Student: The target is cob(I)yrinic acid a,c-diamide adenosyltransferase from Ellagibacter: MIHVYYGDGKGKTTAAMGFALRMLAAGGRVVIVQYLKDGESGEVRMLSDRLGVPVFAGVPTGKFTWEMTNEELAAVRKAHDKNLAAALDEVEASGARLLVLDEVLDALAMGLVDAAAVTRVLKRGTSELEVVLTGRNPSEDIASHADYLTEMVCKKHPFEQGVSSREGVEY

The starting binder is an antibody Fv: VH: EVQLVESGGGLVQPGGSLRLSCAASGYTFSSYPMHWVRQAPGKGLEWIGGIEPSEGKIIFSPKFKGRFTISADTSKNTAYLQMNSLRAEDTAVYYCARLYNLNDLDYWGQGTLVTVSS VL: DIQMTQSPSSLSASVGDRVTITCRASSSIEFNFLHWYQQKPGKAPKLLIYSATNRESGVPSRFSGSRSGTDFTLTISSLQPEDFATYYCQQQNGKATFGQGTKVEIK

A model of the two together, with the target as the first chain:
């Protein structure tokens, strides 16, 4: 089934990684693709290093997309598409029951991933593979494929009360 | 909720200087670039430049190179636009706007008016 | 640098009309960093559409964005009295570039 976690609220990636932990606890295998990220977050390192989950990430660090040239953006797209292809090979080889496409909705919106390749993943429709997509907003096409469509809405944020970013909580 | 509040506008003579401030609240200031955009009376929007606050990386429109500088103070959640050698054509409303995760300017301040006249 | 040319510069329409505003890029844009803003008189601009086609939260469904090559379109399917404003496209590719604006007047 297809799961879409979207919105401007906190918790989209955390929910996807929580699903990954639940799948592992049930004896299922998990594959993760991260878009627009270097794979260095604490939860991703834990899943990869301690729990053996294959994680496909590795876009250039130290630049935001607004700082990138067209050549750098094209390299990011190529890396994203290569990572998805490698992740799908891993799903087939391992018999994974969960594929997480973290931040894929944002990469789609920017044109930094092959949209047809993502849609083909959603249309493969095996009853044995759960697919999770995260990001700010799904296109109408992506939303139409969702069996679960969950919006994370920010209702209150402590930043107005002087709370700064904290390791393990905000990043 | 995200709020941006500009201040520091006013009347200044040609050749003068002015520093504008943009106070941010409701989000993690250091995580998103802050951009400056101006609008002359009756005219369209004109981008000035932006800053990434955590590392201090700056990009400018070539038009403003040498006269304007952009800075940020992450301890005060505030971005600054320093304007020097002001000219009559710099008369405008000056906005700050947050650059969000898809390179969209999703929140804007109310603007502050700068008038340059002799 | 990429320039954005908006058309028309102004228009008048009646409540209920379908309104279309076009923004053309001066050269091919491979990546989807084009956004639409609404500005009412005396107010700051407000984001309507991001990444060419995505409505910002709270924006009515009568607003939509589309793209064909270097042509980007904002459509208001059924114009309302509160929609009179100036609309700007903006491209973000390293540097930001705004279109000249389109003033929409309600008859």
């Amino acid at each position: 089934m297809i799961h879409v976690y979207y919105g401007d609220g906190k918790g989209k990636t955390t929910a996807a990684m929580g699903f990954a932990l639940r799948m592992l606890a049930a004896g299922g295998r998990v594959v993760i693709v991260q878009y627009l990220k270097d794979g260095e977050s604490g939860e991703v390192r834990m899943l990869s290093d301690r729990l053996g989950v294959p994680v496909f990430a590795g876009v250039p660090t130290g630049k935001f997309t607004w700082e990138m040239t067209n050549e750098e953006l094209a390299a990011v797209r190529k890396a994203h598409d290569k990572n998805l292809a490698a992740a799908l090979d891993e799903v087939e080889a391992s018999g994974a029951r969960l594929l997480v496409l973290d931040e894929v909705l944002d990469a789609l919106a920017m044109g930094l991933v092959d949209a047809a390749a993502v849609t083909r993943v959603l249309k493969r429709g095996t009853s044995e593979l759960e697919v999770v997509l995260t990001g700010r907003n799904p296109s109408e096409d992506i939303a139409s494929h969702a069996d679960y469509l969950t919006e994370m809405v920010c209702k209150k944020h402590p930043f107005e009360q002087g709370v700064s970013s904290r390791e393990g909580v905000e990043y | 909720e995200v709020q941006l509040v500009e201040s520091g506008g006013g009347l200044v003579q040609p050749g003068g200087s002015l520093r504008l401030s943009c106070a941010a609240s409701g989000y993690t200031f250091s995580s998103y670039p802050m951009h400056w955009v101006r609008q002359a009376p009756g005219k369209g929007l004109e981008w000035i430049g932006g800053i990434e606050p955590s590392e201090g990386k700056i990009i400018f429109s070539p038009k403003f190179k040498g006269r304007f500088t952009i800075s940020a103070d992450t301890s005060k959640n505030t971005a600054y636009l320093q304007m020097n050698s002001l000219r009559a054509e710099d008369t405008a409303v000056y906005y700050c706007a947050r650059l969000y995760n898809l390179n969209d300017l999703d929140y804007w301040g109310q603007g502050t008016l700068v008038t340059v006249s002799s | 640098d990429i320039q954005m040319t908006q058309s028309p510069s102004s228009l008048s329409a009646s409540v209920g009309d379908r309104v279309t505003i076009t923004c053309r890029a001066s050269s091919s844009i491979e990546f989807n960093f084009l956004h639409w803003y609404q500005q009412k008189p005396g107010k700051a601009p407000k984001l309507l559409i991001y990444s060419a086609t995505n409505r910002e939260s709270g924006v009515p469904s009568r607003f939509s964005g589309s793209r064909s090559g270097t042509d980007f379109t904002l459509t208001i399917s059924s114009l309302q009295p509160e929609d009179f404003a100036t609309y700007y496209c903006q491209q973000q590719n390293g540097k930001a570039t705004f279109g000249q604006g389109t003033k929409v007047e309600i008859k």

How does it sit?

Tutor: All structures and effects on binding here are computed, and none has been tested experimentally. Numbering is sequential along each chain; antibody residues are marked heavy or light, and the rest are the target's.

Heavy Pro33, His35, Ile59 and Leu99 gather around target Trp66. Light Phe31 and Phe33 cover a hydrophobic patch formed by Leu73, Ala74, Met110 and Leu112. Target Arg136 makes salt bridges with heavy Asp104 and light Glu56.

Student: What does light p.Phe31Gln do?

Tutor: This CDR-L1 ring lies against target Leu73, Ala74 and Leu112. The mutation is expected to reduce affinity sharply, so the starting design stays. No reliable pose emerges, but polar glutamine is probably a poor partner for that greasy patch.

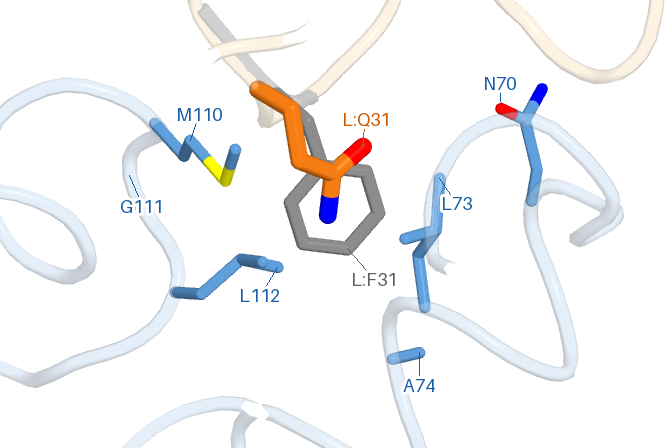
Light p.Phe31Gln near Leu73, Ala74 and Leu112, with the old side chain gray, the new one orange and target residues blue. Dashes in these pictures mark polar contacts in a single prediction; the text goes by what most predictions agree on, which may be fewer bonds.

Student: And heavy p.Phe29Gly/heavy p.Gly50Asp/light p.Tyr50Val?

Tutor: Heavy Phe29 and Gly50 only graze Phe159 and Trp66, respectively, while light Tyr50 rests on Arg136. The combination is predicted to diminish binding greatly and is dropped. Its placement is uncertain; removing aromatic support or putting a charge near Trp66 could be responsible.

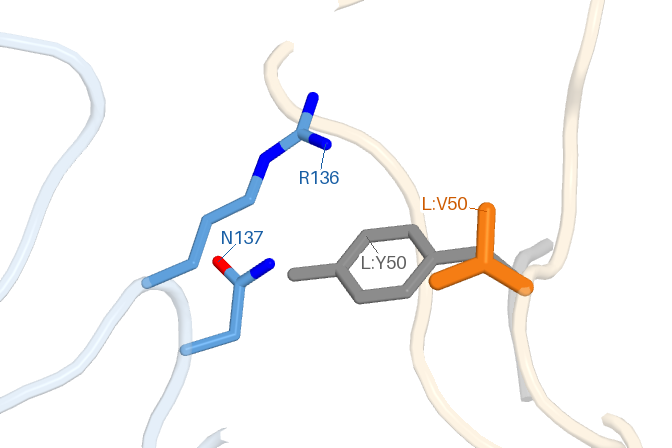
Light p.Tyr50Val beside target Arg136 and Asn137.

Student: What about heavy p.Leu102Met?

Tutor: This CDR-H3 leucine contacts Asp106 and Met110. Methionine is expected to help, and it enters the working design. It lies against Phe64 instead, perhaps because its flexible, unbranched chain reaches that ring more easily.

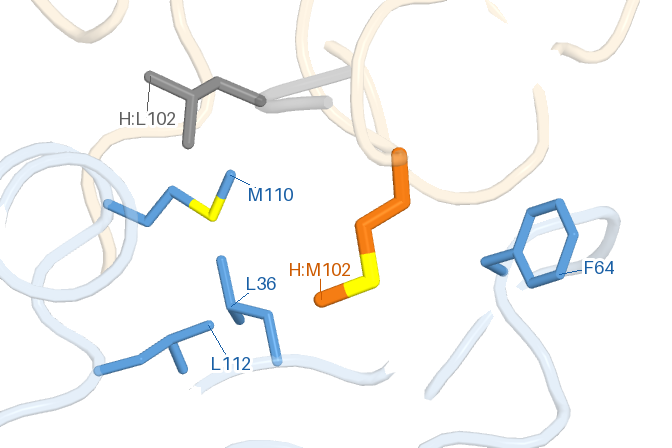
Heavy p.Leu102Met near target Phe64 and Met110, with the old binder laid onto the new pose.

Student: How does heavy p.Asn101Ile/light p.Phe31Ile compare with that?

Tutor: Heavy Asn101 hydrogen-bonds to Asp106 and touches Met110; light Phe31 covers Leu73, Ala74, Arg77 and Leu112. This variant is expected to hurt badly and is set aside. It has no dependable pose. Isoleucine cannot make asparagine's side-chain hydrogen bonds or match a flat ring, and either loss might matter.

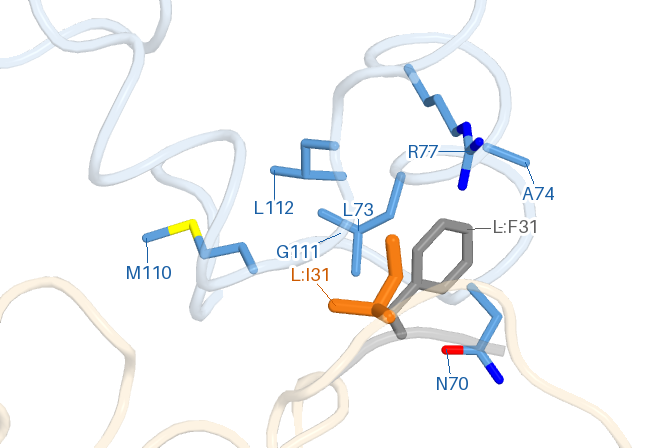
Light p.Phe31Ile among target Leu73, Ala74, Arg77 and Leu112.

Student: What happens with heavy p.Leu99Val?

Tutor: In the working design, this CDR-H3 leucine has no consistent target contact. Predicted binding is about the same, so leucine stays. Valine meets Trp66 as the pose shifts, and heavy His35 and Asn101 gain hydrogen bonds, but lost packing on Phe64 and Met110 may offset that.

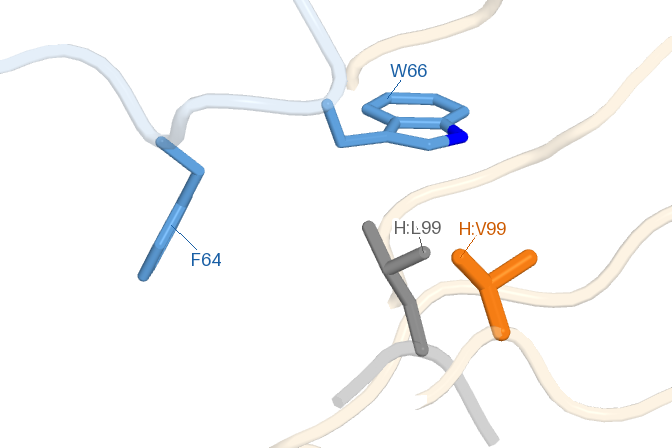
Heavy p.Leu99Val with target Phe64 and Trp66.

Student: And heavy p.Gly26Asn/heavy p.Tyr27Trp?

Tutor: Both CDR-H1 residues skim the loop around His157 and Phe159. Expected affinity hardly moves, and neither mutation is kept. Heavy Asn26 makes a backbone hydrogen bond to His157, while the tryptophan finds no stable partner. Salt bridges gained elsewhere may be balanced by other contacts lost.

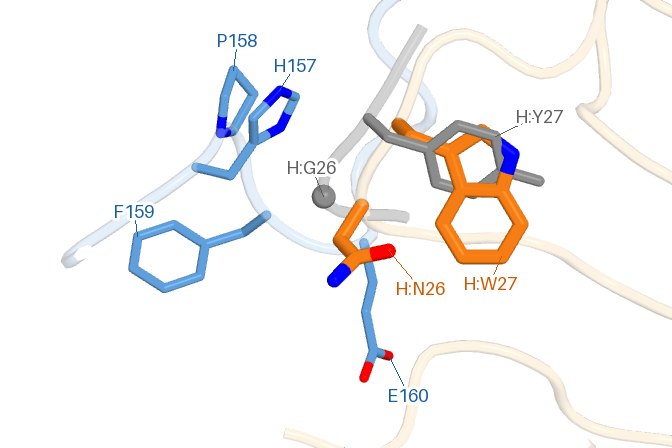
Heavy p.Gly26Asn/heavy p.Tyr27Trp beside target His157, Phe159 and Glu160.

Student: What of heavy p.Tyr27His/light p.Asn32Asp/light p.Gly94Lys?

Tutor: Heavy Tyr27 brushes His157 and Phe159, and light Gly94 brushes Thr65 through Glu67. Light Asn32 hydrogen-bonds to the backbones of Ala109 and Met110. Together the mutations are predicted to diminish binding severely, so they are discarded. Light Lys94 reaches Glu67 and heavy His27 stays peripheral, but light Asp32 loses those hydrogen bonds. That is a plausible culprit, since aspartate's side chain cannot donate to a backbone carbonyl.

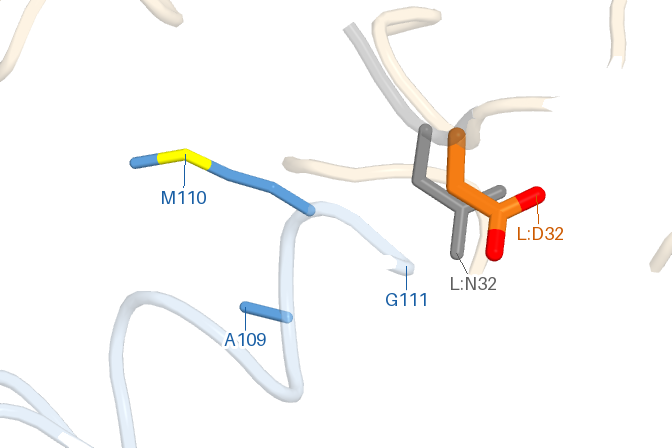
Light p.Asn32Asp with target Ala109, Met110 and Gly111.

Student: How about heavy p.Asn103Val/light p.Asn93Arg?

Tutor: Heavy Asn103 leans on Met110; light Asn93 touches Glu67 and bonds to the Met68 backbone. The pair is expected to reduce affinity greatly and is not retained. With no trustworthy pose, the cause is unclear, though compact polar residues may fit here better than branched or long charged ones.

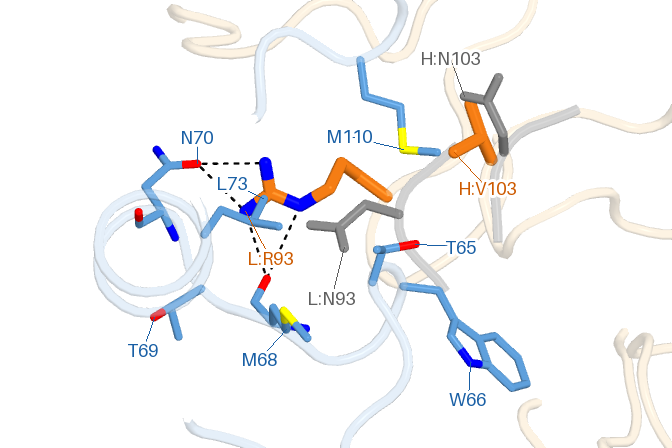
Heavy p.Asn103Val/light p.Asn93Arg around target Trp66, Met68, Asn70 and Met110.

Student: And light p.Asn54Ile/light p.Gly94Arg?

Tutor: Light Asn54, in CDR-L2, scarcely reaches Ala109 and Asn137, and light Gly94, in CDR-L3, skirts Thr65 through Glu67. This variant is predicted to boost binding and becomes the working design. Isoleucine settles against Ala109 and Ser139, arginine lies along Glu67 and Met68, and light Tyr50 gains a hydrogen bond to the Asn137 backbone. Both mutations may fill underused space, but their shares cannot be separated.

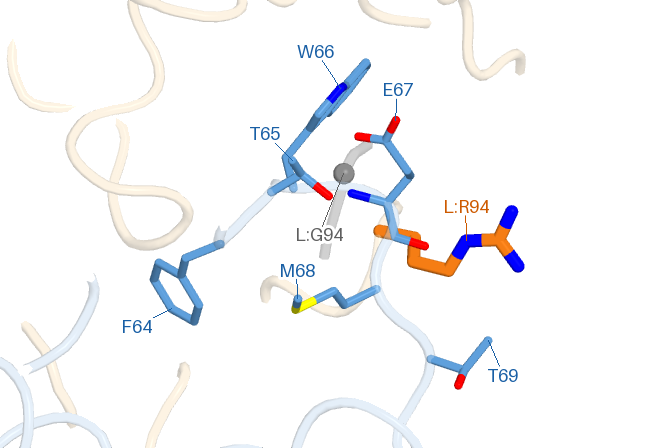
Light p.Gly94Arg alongside target Trp66, Glu67 and Met68.

Student: What comes of heavy p.Lys57Val/heavy p.Asn103Leu/light p.Tyr50Trp?

Tutor: Heavy Lys57 forms a salt bridge with Glu67, heavy Asn103 touches Met110, and light Tyr50 rests on Arg136 while hydrogen-bonding to Asn137. The set is expected to hurt considerably, leaving the working design unchanged. Leucine and tryptophan still pack, but the salt bridge and those hydrogen bonds vanish, and light Asn32 loses its bond to Ala109. Hydrophobic contact apparently cannot replace these polar pairings.

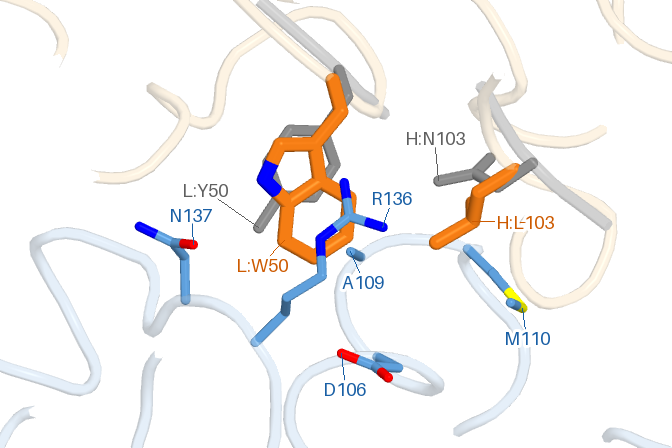
Light p.Tyr50Trp/heavy p.Asn103Leu near target Met110, Arg136 and Asn137.

Student: And heavy p.Lys57Arg/heavy p.Met102Thr/light p.Glu30Lys?

Tutor: Heavy Lys57 pairs with Glu67, heavy Met102 lies along Phe64 through Trp66, and light Glu30 just grazes Ala74. The variant is expected to enhance affinity, so all three mutations carry forward. Arginine keeps the salt bridge and bonds to the Gly62 backbone. Threonine sits against Asp106 and Met110 and hydrogen-bonds to Arg136, while lysine meets Asn70. Added hydrogen bonding, including new bonds elsewhere to Thr65, Trp66 and Glu151, may explain the joint gain.

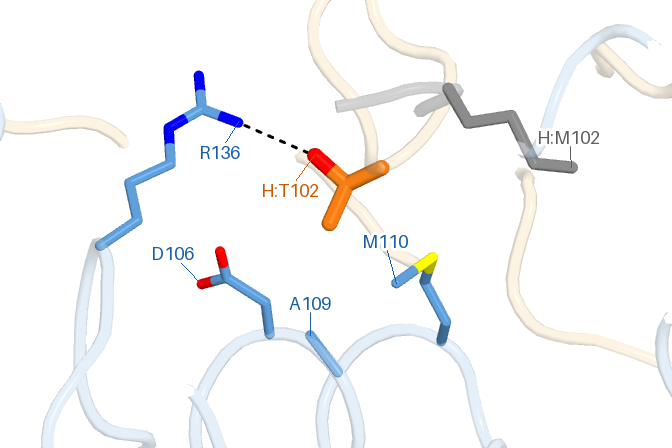
Heavy p.Met102Thr near target Asp106, Met110 and Arg136, with the old binder laid onto the new pose.

Student: What does heavy p.Ile59Phe do?

Tutor: This CDR-H2 isoleucine flanks Trp66. Little change in binding is predicted, so it stays. Phenylalanine touches both Trp66 and Glu67, but light Asn93 loses its hydrogen bond to Asn70, possibly an even trade.

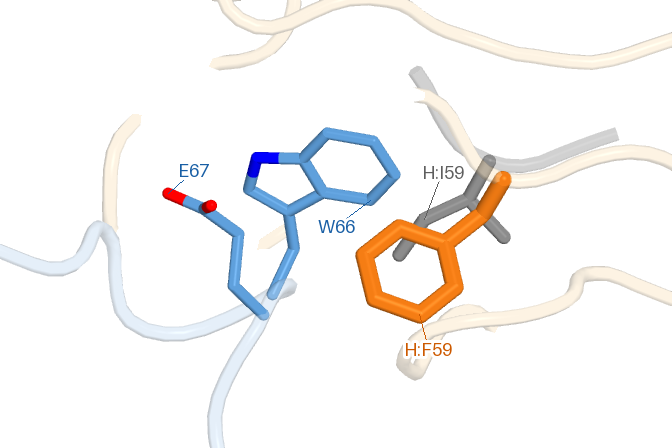
Heavy p.Ile59Phe beside target Trp66 and Glu67.

Student: How about heavy p.Ser30Gly/heavy p.Ser31Ala/heavy p.Pro33Ala?

Tutor: The serines lie at the fringe of Phe64, and the proline contacts Phe64 and Trp66. The variant is expected to neither help nor hurt appreciably and is not adopted. Heavy Gly30 and Ala31 remain marginal, while heavy Ala33 keeps the Trp66 contact, which may be enough.

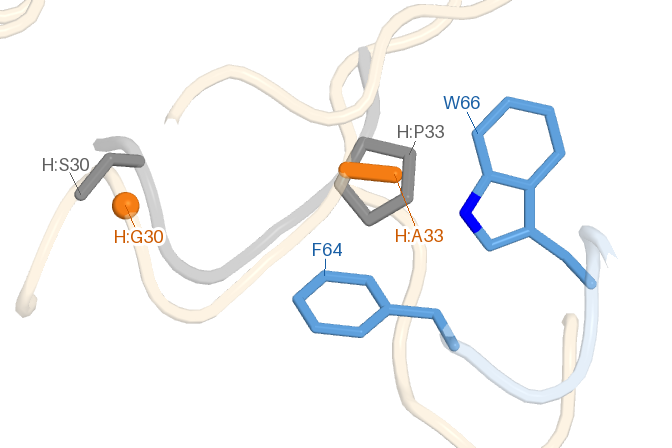
Heavy p.Pro33Ala/heavy p.Ser30Gly with target Phe64 and Trp66.

Student: And light p.Ser57Gly?

Tutor: This CDR-L2 serine hydrogen-bonds to Glu151. Predicted affinity is essentially unchanged, and serine remains. Glycine loses the bond and only brushes Asn137, suggesting that the bond contributes little, perhaps because water can substitute.

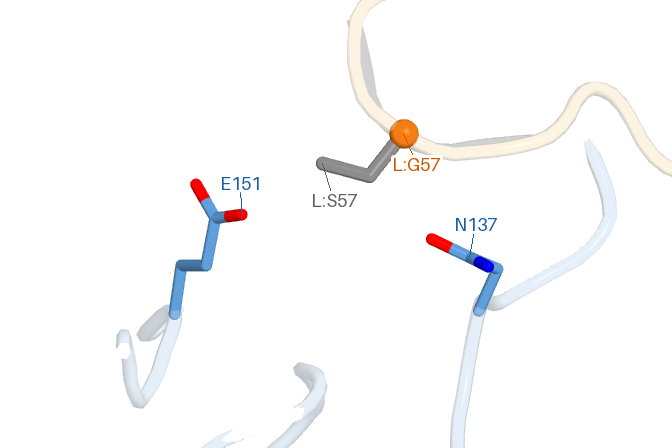
Light p.Ser57Gly near target Asn137 and Glu151.

Student: What about heavy p.Gly26Asp?

Tutor: The glycine sits loosely by His157, Phe159 and Glu160. Binding is predicted to hold roughly steady, so the mutation is left out. Aspartate hardly engages that loop either, although heavy Ser25 now meets Phe159. This edge seems tolerant.

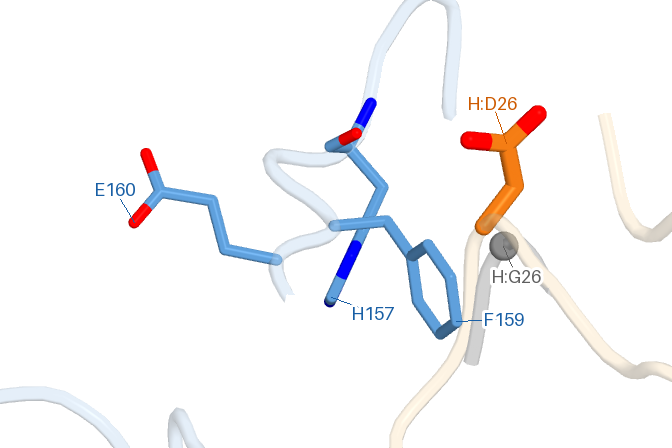
Heavy p.Gly26Asp beside target His157, Phe159 and Glu160.

Student: And heavy p.Thr102Leu/light p.Arg94Gly?

Tutor: Both restore starting residues. Heavy Thr102 touches Asp106 and Met110 and bonds to Arg136; light Arg94 runs along Glu67 through Thr69 and bonds to the Trp66 and Glu67 backbones. Reverting them is expected to reduce affinity steeply, so both stay. Leucine keeps the packing without the Arg136 bond, and glycine keeps only the backbone bond to Trp66. The lost side-chain contacts probably matter, though neither mutation can be blamed alone.

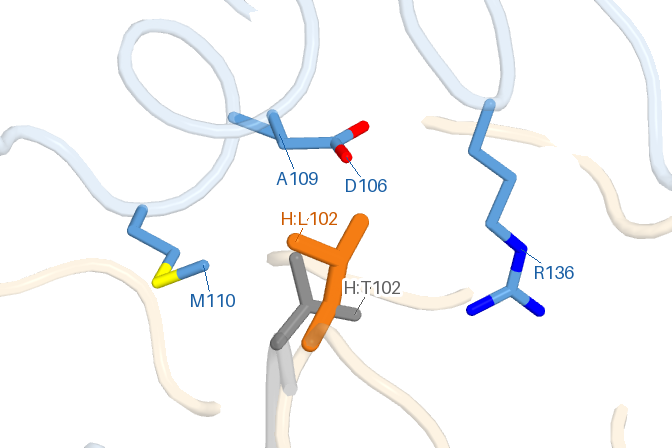
Heavy p.Thr102Leu among target Asp106, Met110 and Arg136.

Student: Which design comes out best overall?

Tutor: The working design, predicted to bind far better than the start: VH: EVQLVESGGGLVQPGGSLRLSCAASGYTFSSYPMHWVRQAPGKGLEWIGGIEPSEGRIIFSPKFKGRFTISADTSKNTAYLQMNSLRAEDTAVYYCARLYNTNDLDYWGQGTLVTVSS VL: DIQMTQSPSSLSASVGDRVTITCRASSSIKFNFLHWYQQKPGKAPKLLIYSATIRESGVPSRFSGSRSGTDFTLTISSLQPEDFATYYCQQQNRKATFGQGTKVEIK

It carries heavy p.Lys57Arg/heavy p.Leu102Thr/light p.Glu30Lys/light p.Asn54Ile/light p.Gly94Arg, and its interface is modeled with confidence.

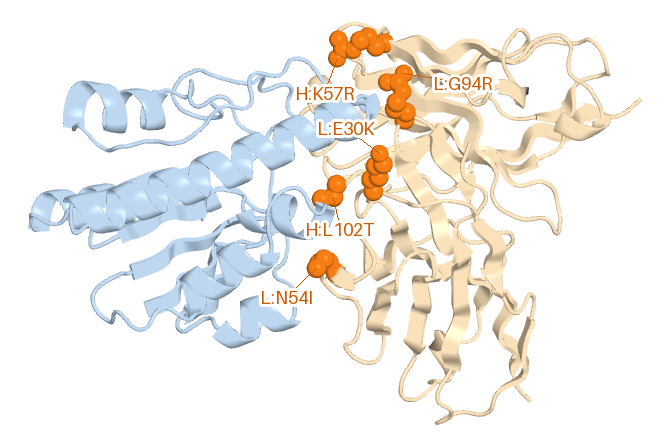
The final complex, with the target pale blue, the binder pale orange and side chains that differ from the start as orange spheres.

Student: So what does this target want from a binder?

Tutor: The predictions favor hydrophobic cover ringed by specific polar contacts. The clearest case is phenylalanine at light 31, over Leu73 and Leu112. Trp66 is surrounded by heavy 33, 59 and 99, where other nonpolar residues are tolerated.

Evidence from combined mutations favors arginine at heavy 57 and light 94 around Glu67, threonine at heavy 102 by Arg136, isoleucine at light 54 and lysine at light 30. It also supports keeping light Asn32 against the Ala109 and Met110 backbone, and light Tyr50 against Arg136 and Asn137.

The predictions discourage removing the light chain's contacting rings, placing an acid at light 32, or swapping polar residues for hydrophobic ones at heavy 57, 101 and 103. Changes at the edge near Phe159 offer little expected gain.